Substitutions in a minibinder against an LPS-assembly lipoprotein

The surface this binder covers is a stretch of β-sheet and the helix beside it on an LPS-assembly lipoprotein from Rhodospirillales. It offers exposed backbone along a strand, with polar and charged side chains nearby. The binder is a 67-residue minibinder.

Target sequence: MWSRRHVVAGIAGALAAGTLSGCGFRPLYGRSGGRDLGDTLAQVEIAPVRNNTLDGRDTARVGQQLHNALLEGLSPRGASSQQIYRLIATLNESISSLAVQKSADATRADLTLNSSFTLWDLRTGDQLYSGNSRAVSSFNILNSEFATLMAEKGARDGAVRQLADDIRLKVAIFLKSNPDKR

Starting binder: MYEEDGLRYLDFDVELNGETYRPRVMADPELEDEDQINVIYSSDEELSGEEILEIFEKGYELYKAAQ

Predicted complex (target, then binder):
């Protein structure tokens, strides 16, 4: 009932957004020669991710997953031999199973990863930029405990990658917009 | 929509509260109905449970249409 009306409104909104999204994106990288943005991103040292979950489970593993995803996104060809920036991120995970309150049965879960991050200039010791990122992964609760655990794992894996992509994008935009800090 | 390692993926756009999101459906076709999908996206704003459900349901509708 309520979800049906919201789905209809979302469909209409998506059509309008679709027409706008096709015109605006430009490559983040400049022309080759000199310092490319990709070279600059490879100079970002990624600190171990600190994480804090309300239930305390698997906090080190999720943080390691985010750290690895950030490494792959920022330094796809390997880290620069000269690290001049440091990215420090924290991670918080929450899971909600209250997707349908009017039904007595919870049939959906929403996994949310939140990260606060700061970018530092190691040459000066200054904080250059701070931001926040959030990734959401929604999935159905399945009939078996094992199948639900596997769906939750897949949701977490997807959310970590999405979060890393968002953080990378925000850092890349900052560095492109502030060439004097490069 | 594309397939990789037995999973199906579909990206779509949705506008809520004046902001545009680009969610990704990740689907296991061996499961049934809505159990097939996971809907993944970034959101700077905290969304309500109803807004999250709206995005999920749109993802499912588009996934079904693409089958």
């Amino acid at each position: 009932m309520w979800s049906r009306r919201h789905v209809v409104a979302g469909i209409a909104g998506a059509l309008a957004a679709g027409t706008l999204s096709g015109c605006g994106f430009r490559p983040l990288y400049g022309r080759s020669g000199g310092r490319d943005l990709g070279d600059t991103l490879a100079q970002v040292e990624i600190a171990p991710v600190r994480n804090n979950t309300l239930d305390g489970r698997d906090t080190a593993r999720v943080g390691q997953q985010l750290h690895n995803a950030l490494l792959e996104g920022l330094s796809p060809r390997g880290a620069s031999s000269q690290q001049i920036y440091r990215l420090i991120a924290t991670l918080n995970e929450s899971i909600s199973s209250l997707a349908v309150q009017k039904s007595a049965d919870a049939t959906r879960a929403d996994l949310t990863l939140n990260s606060s991050f700061t970018l530092w200039d190691l040459r000066t010791g200054d904080q250059l930029y701070s931001g926040n990122s959030r990734a959401v992964s929604s999935f159905n609760i399945l009939n078996s405990e094992f199948a639900t655990l596997m769906a939750e794992k897949g949701a977490r894996d997807g959310a970590v990658r999405q979060l890393a992509d968002d953080i990378r994008l925000k850092v890349a935009i900052f560095l492109k917009s502030n060439p004097d800090k490069r | 929509m594309y397939e990789e390692d037995g999973l199906r993926y579909l990206d779509f756009d949705v506008e809520l509260n004046g902001e545009t999101y680009r969610p990704r459906v990740m689907a296991d076709p061996e499961l049934e109905d809505e159990d097939q999908i996971n809907v993944i996206y970034s959101s700077d704003e905290e969304l309500s449970g109803e807004e999250i459900l709206e995005i999920f349901e749109k993802g499912y509708e588009l996934y079904k249409a693409a089958q």

All structures and binding outcomes here are computed, and none has been checked by experiment.

At the start, binder residues Val39, Tyr41 and Ser43 pair backbone to backbone with target Ser138, Val136 and Arg134. Binder Ile40 and Ser42 reach toward the target helix, while Ile52, Leu53 and Phe56 of the binder helix lie against the sheet. Each variant is compared with the reference, the best design so far. Substituted residues always belong to the binder.

We begin with Asp44Pro, in the loop after the pairing strand. Asp44 forms a salt bridge with target Lys170 and lies near the like charge of Asp166. Once proline is introduced, the predicted interaction weakens sharply. No reliable bound arrangement emerges. Proline removes the charge and restricts the backbone, and either could be responsible.

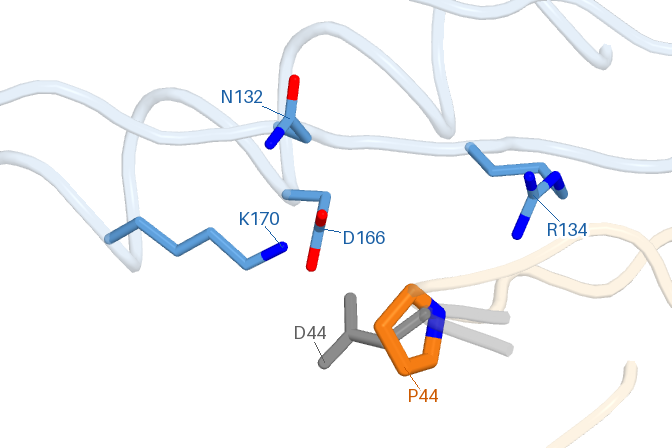
Asp44Pro overlaid on the earlier pose near target Asp166 and Lys170, with the old side chain gray, the new one orange and target residues blue. These views use one predicted model apiece and draw its polar contacts as dashes; the description keeps to bonds found in a majority of the models.

Glu61Ile alters a helix residue that has no steady contact with the target. If it were made, binding would probably be severely compromised. The model cannot place this variant with confidence, and the contacts do not explain why.

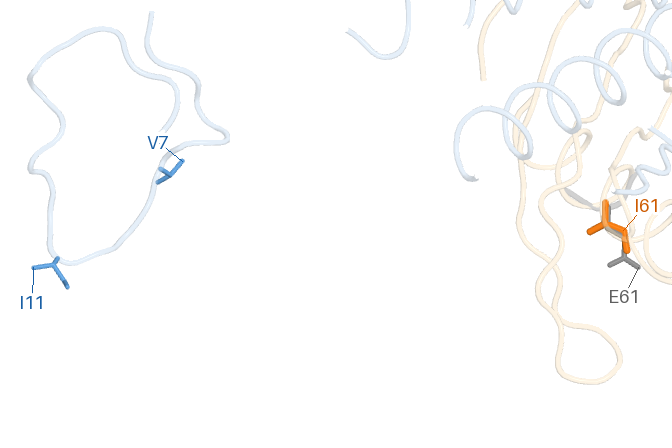
Glu61Ile, shown with target Val7 and Ile11.

Val39Ala comes paired with Glu54Asp. Val39 bonds through its backbone to target Ser138, while Glu54, in the helix, makes no lasting contact. The predicted outcome is a large loss, with no dependable complex. Alanine favors strands less than valine does, and aspartate favors helices less than glutamate, so either may unsettle the binder.

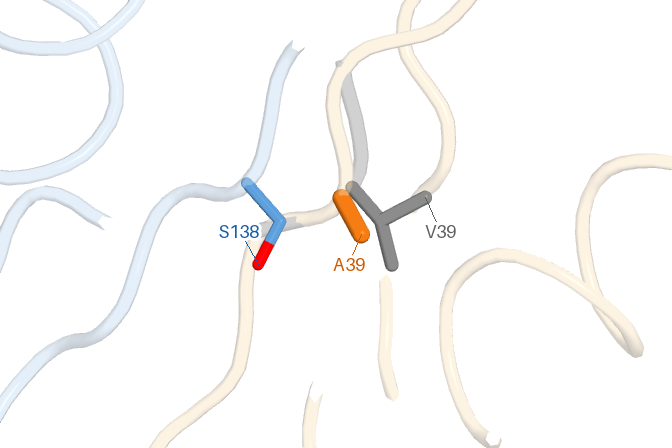
Val39Ala overlaid on the earlier pose beside target Ser138.

Asp13Met changes a loop residue without a stable target contact. This variant is predicted to bind about as tightly as the reference. Methionine finds no partner either, which probably explains the indifference, and it is not kept.

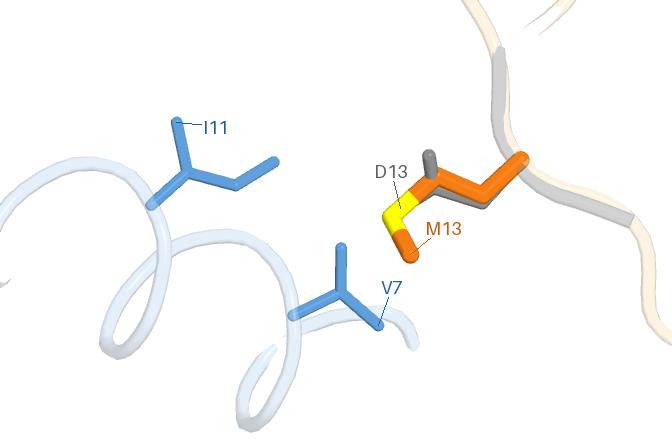
Asp13Met, with the old binder overlaid on the new pose and target Val7 and Ile11 drawn.

Next, Asp35Leu accompanies Tyr41Leu. Loop residue Asp35 hydrogen-bonds to target Asn140 and rests against Leu142, and Tyr41 both pairs with and leans on Val136. Predicted binding shows a clear decrease. The binder shifts, Leu35 keeps only the Leu142 contact, and Leu41 keeps only the backbone bond. Losing the ring over Val136 is a plausible cost, though the two effects cannot be separated.

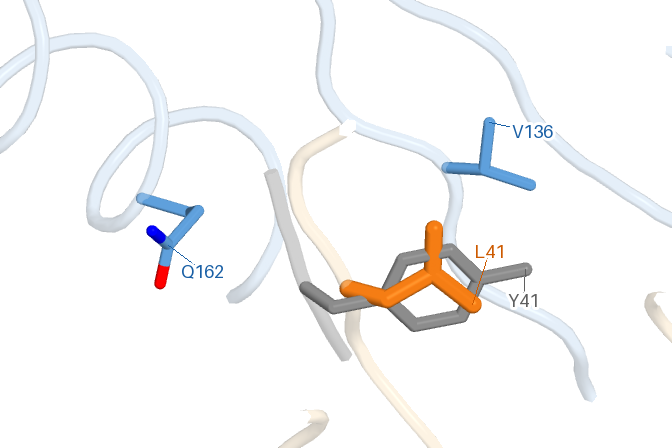
Tyr41Leu, shown with target Val136 and Gln162.

Gly49Asp and Leu53Met both fall in the binder helix. Gly49 has no steady partner, and Leu53 lies against target Arg108. After these substitutions, the binder is predicted to hold on more tightly than the reference does. Asp49 now reaches target Leu98, whereas Met53 only grazes Arg108. The added contact may help, as may replacing a flexible glycine in a helix, but neither substitution is tested alone. This variant becomes the reference.

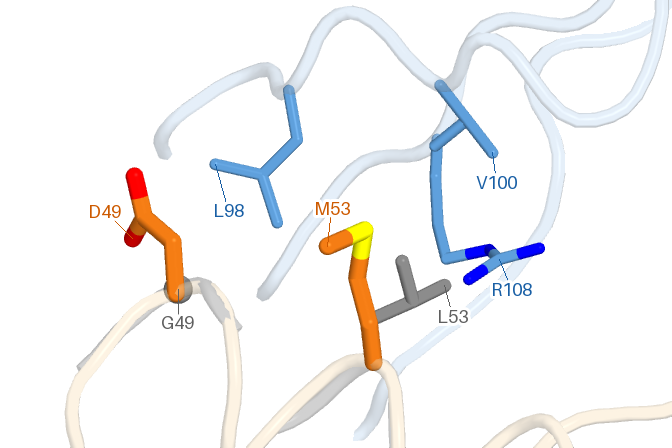
Gly49Asp and Leu53Met, with the old binder overlaid on the new pose near target Leu98, Val100 and Arg108.

Ser43Lys changes the end of the pairing strand, where serine bonds to the backbone of target Arg134. Once lysine is introduced, the modelled interaction becomes much weaker. Its placement on the target is uncertain. A long, positive side chain may be hard to accommodate so close to an arginine.

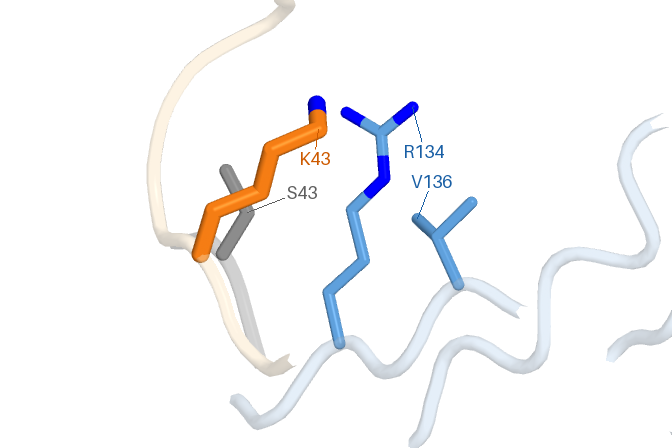
Ser43Lys, shown with target Arg134 and Val136.

Val39Phe with Tyr41Phe changes the residues paired with target Ser138 and Val136. With both made, binding would probably be greatly compromised. The strand pairing survives, but the binder moves. Its Asp49 gains a hydrogen bond to target Ser96 and its Ile52 meets Val136, while the Glu34 salt bridge to target Arg108 and the Asp35 bond to Asn140 disappear. The extra bulk at position 39 is a likely cause, though it is not isolated.

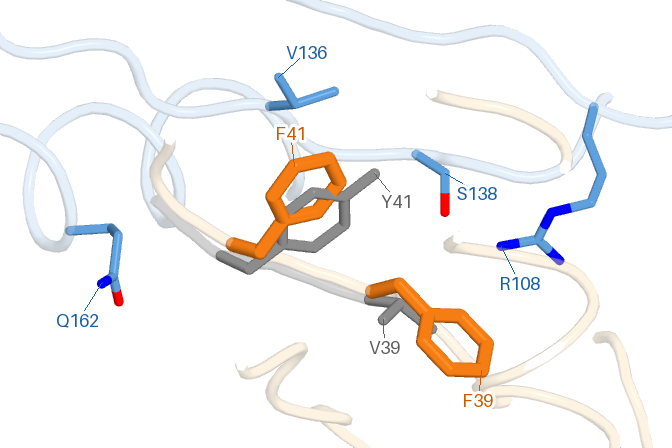
Val39Phe and Tyr41Phe among target Arg108, Val136, Ser138 and Gln162.

Asp35Ala trims the loop residue that bonds to target Asn140 and touches Leu142. The predicted outcome is a gain. Ala35 and binder Ile37 now both make backbone hydrogen bonds to Asn140. Binder Ser43 regains a further bond to target Arg134 and Met53 settles against Arg108, although Glu34 loses its salt bridge. A small side chain may let the loop backbone approach Asn140, an arrangement not seen in the leucine variant. Ala35 is carried into the reference.

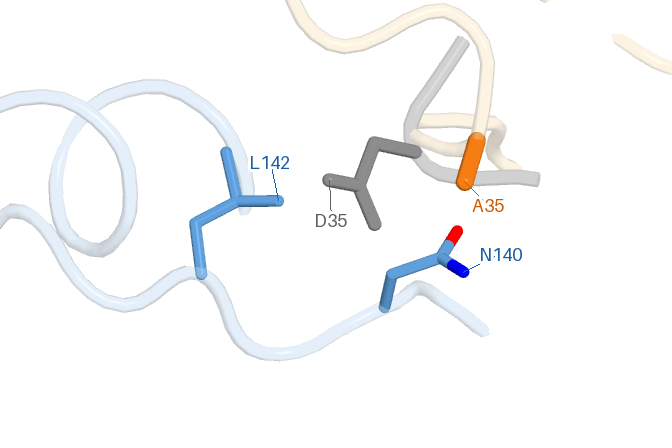
Asp35Ala beside target Asn140 and Leu142.

Val39Arg replaces the strand residue paired with target Ser138. This variant is predicted to bind far less tightly than the reference. No trustworthy complex is found. With smaller, aromatic and charged replacements all faring poorly, valine's compact, branched shape appears to suit this site, though only arginine is tested alone.

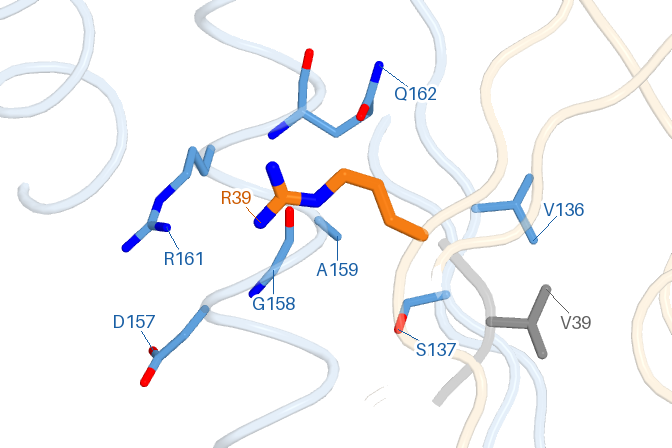
Val39Arg overlaid on the earlier pose near target Val136, Ser137, Arg161 and Gln162.

Gln36Leu and Asp44Glu alter the loops at either end of the strand. Gln36 touches target Leu142, and Asp44 sits by Lys170 and Asp166. The computed change in binding is a steep decrease. Leu36 contacts target Ala151 instead, while Glu44 retains both charge interactions and adds a backbone bond to Arg134. Binder Ile37 loses its bond to Asn140, and Phe56 leaves target Phe139. Keeping the salt bridge is evidently not enough, and the disturbance near Asn140 may matter more.

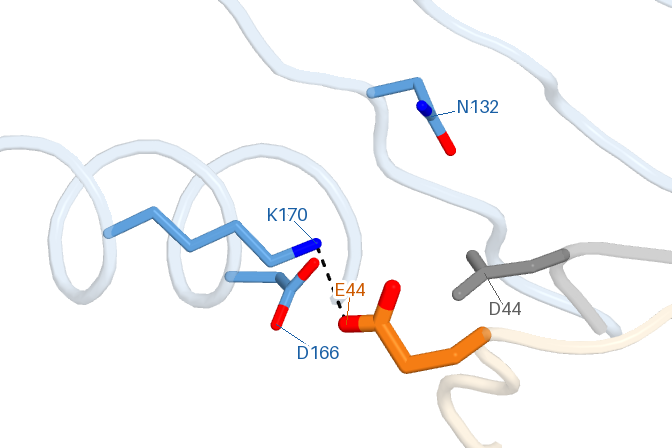
Asp44Glu, shown with target Asn132, Asp166 and Lys170.

Ser42His changes a strand residue that hydrogen-bonds to Gln162 on the target helix. After this substitution, the binder is expected to hold on much more loosely. Histidine rests against target Asp166 without the Gln162 bond, and the bond from binder Ile37 to Asn140 also goes. The ring may be too large for serine's place, disturbing contacts farther along the strand.

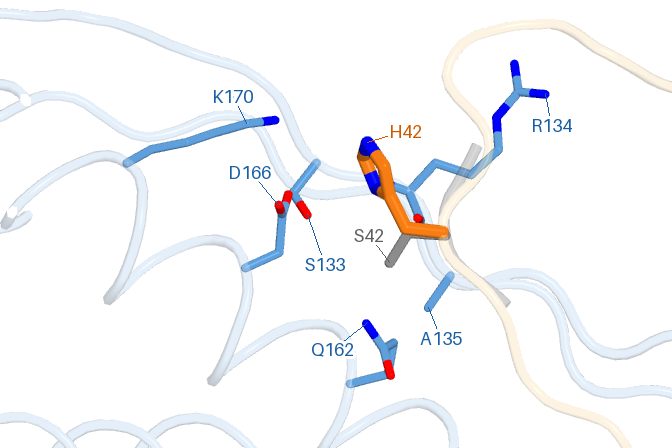
Ser42His near target Arg134, Ala135, Gln162 and Asp166.

Glu45Ala shortens a loop residue that just brushes target Arg134. Once alanine is introduced, the predicted interaction persists essentially unaltered. Alanine makes a similarly marginal contact, so the charge seems to contribute little. The reference keeps Glu45.

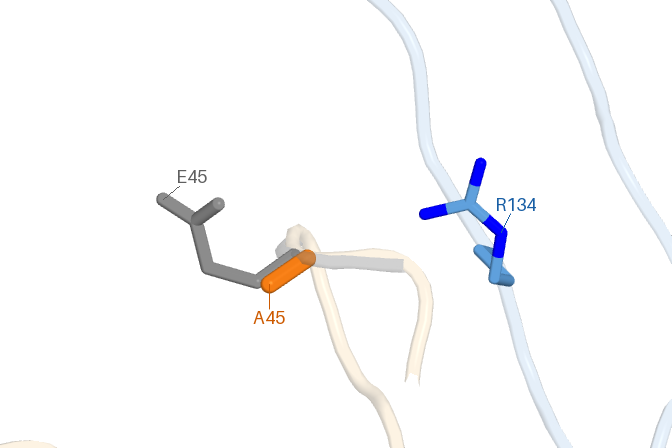
Glu45Ala beside target Arg134.

Now Tyr41Phe is combined with Glu57Lys. Tyr41 pairs with and covers target Val136, while Glu57, in the helix, has no steady partner. If both were made, binding would probably be improved. Phe41 preserves tyrosine's contacts, and Lys57 stays clear of the interface. Binder Asn38 gains contact with target Phe139, and Ile52 with Val136. A ring without a hydroxyl may suit the nonpolar valine, but lysine could also help indirectly by offsetting the binder's negative charge. Both enter the reference, which adds to the suspicion that Phe39 caused the earlier loss.

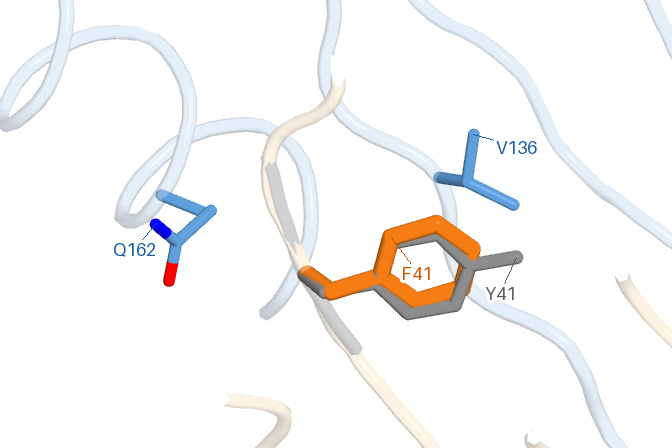
Tyr41Phe, shown with target Val136 and Gln162.

Ser42Thr adds a methyl group to the residue that bonds to target Gln162 and touches Asp166. The predicted outcome is a large loss. Threonine touches both, along with Arg134 and Ala135, but lacks the hydrogen bond. Binder Ala35 and Ile37 release Asn140, and Gln36 leaves target Ala151. As with histidine, extra bulk seems to disrupt the fit, even though the hydroxyl remains.

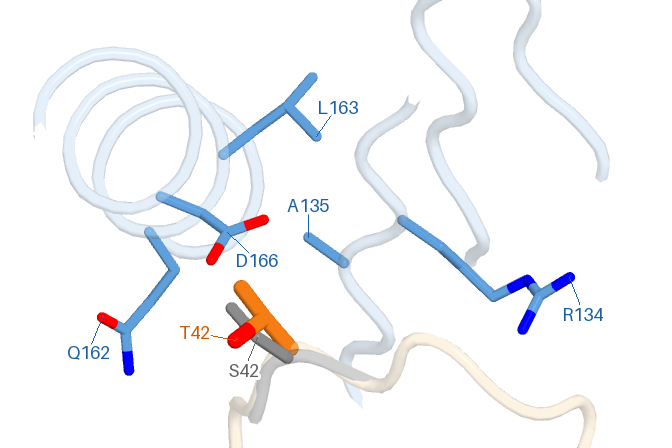
Ser42Thr among target Arg134, Ala135, Gln162 and Asp166.

Gln36Thr comes with Phe41Tyr. Gln36 lies against target Leu142 and Ala151, and Phe41 pairs with and covers Val136. This variant is predicted to bind far less tightly than the reference. Thr36 reaches only Leu142, while Tyr41 keeps the Val136 contacts. Binder Ser43 and Asp44 each lose a backbone bond to target Arg134, and Asp49 moves away from the like charge of Asp110. The shorter loop residue or the restored hydroxyl could be responsible, and neither is kept.

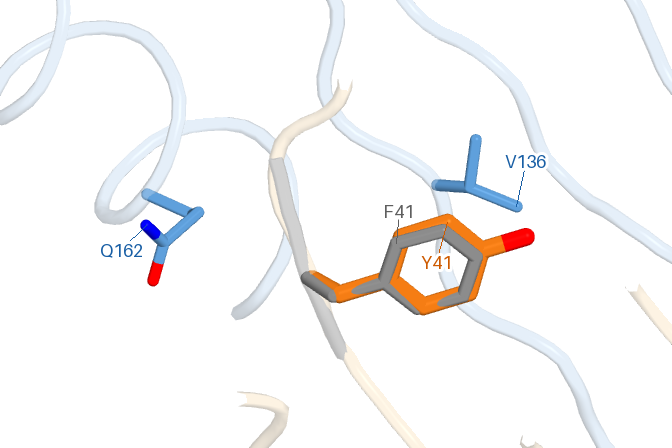
Phe41Tyr, shown with target Val136 and Gln162.

The best design overall carries Asp35Ala, Tyr41Phe, Gly49Asp, Leu53Met and Glu57Lys. It is predicted to bind far better than the starting binder, with a confidently modelled interface.

Final binder: MYEEDGLRYLDFDVELNGETYRPRVMADPELEDEAQINVIFSSDEELSDEEIMEIFKKGYELYKAAQ

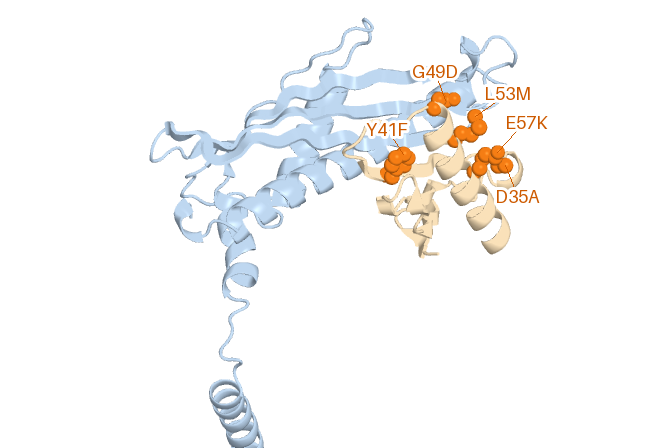
The final complex, with the target pale blue, the binder pale orange and side chains that differ from the start as orange spheres.

For this target, the predictions favor a binder strand that pairs with Arg134, Val136 and Ser138, preceded by a loop whose backbone bonds to Asn140. On the binder, they favor a small alanine at 35, valine at 39, an aromatic ring at 41, and serines at 42 and 43, with Ser42 bonded to target Gln162. Ile40 supplies nonpolar contact with the target helix, and Ile52, Met53 and Phe56 cover the sheet. Phe41, Lys57, Asp49 and Met53 are supported only in pairs, and Gln36 and Asp44 are best retained, since every variant changing them is predicted to bind worse.

The predictions disfavor added bulk at 42, long positive side chains at 39 or 43, and proline at 44. Positions 13 and 45 tolerate the substitutions tried, but Glu61Ile shows that a residue with no steady target contact can still matter greatly to predicted binding.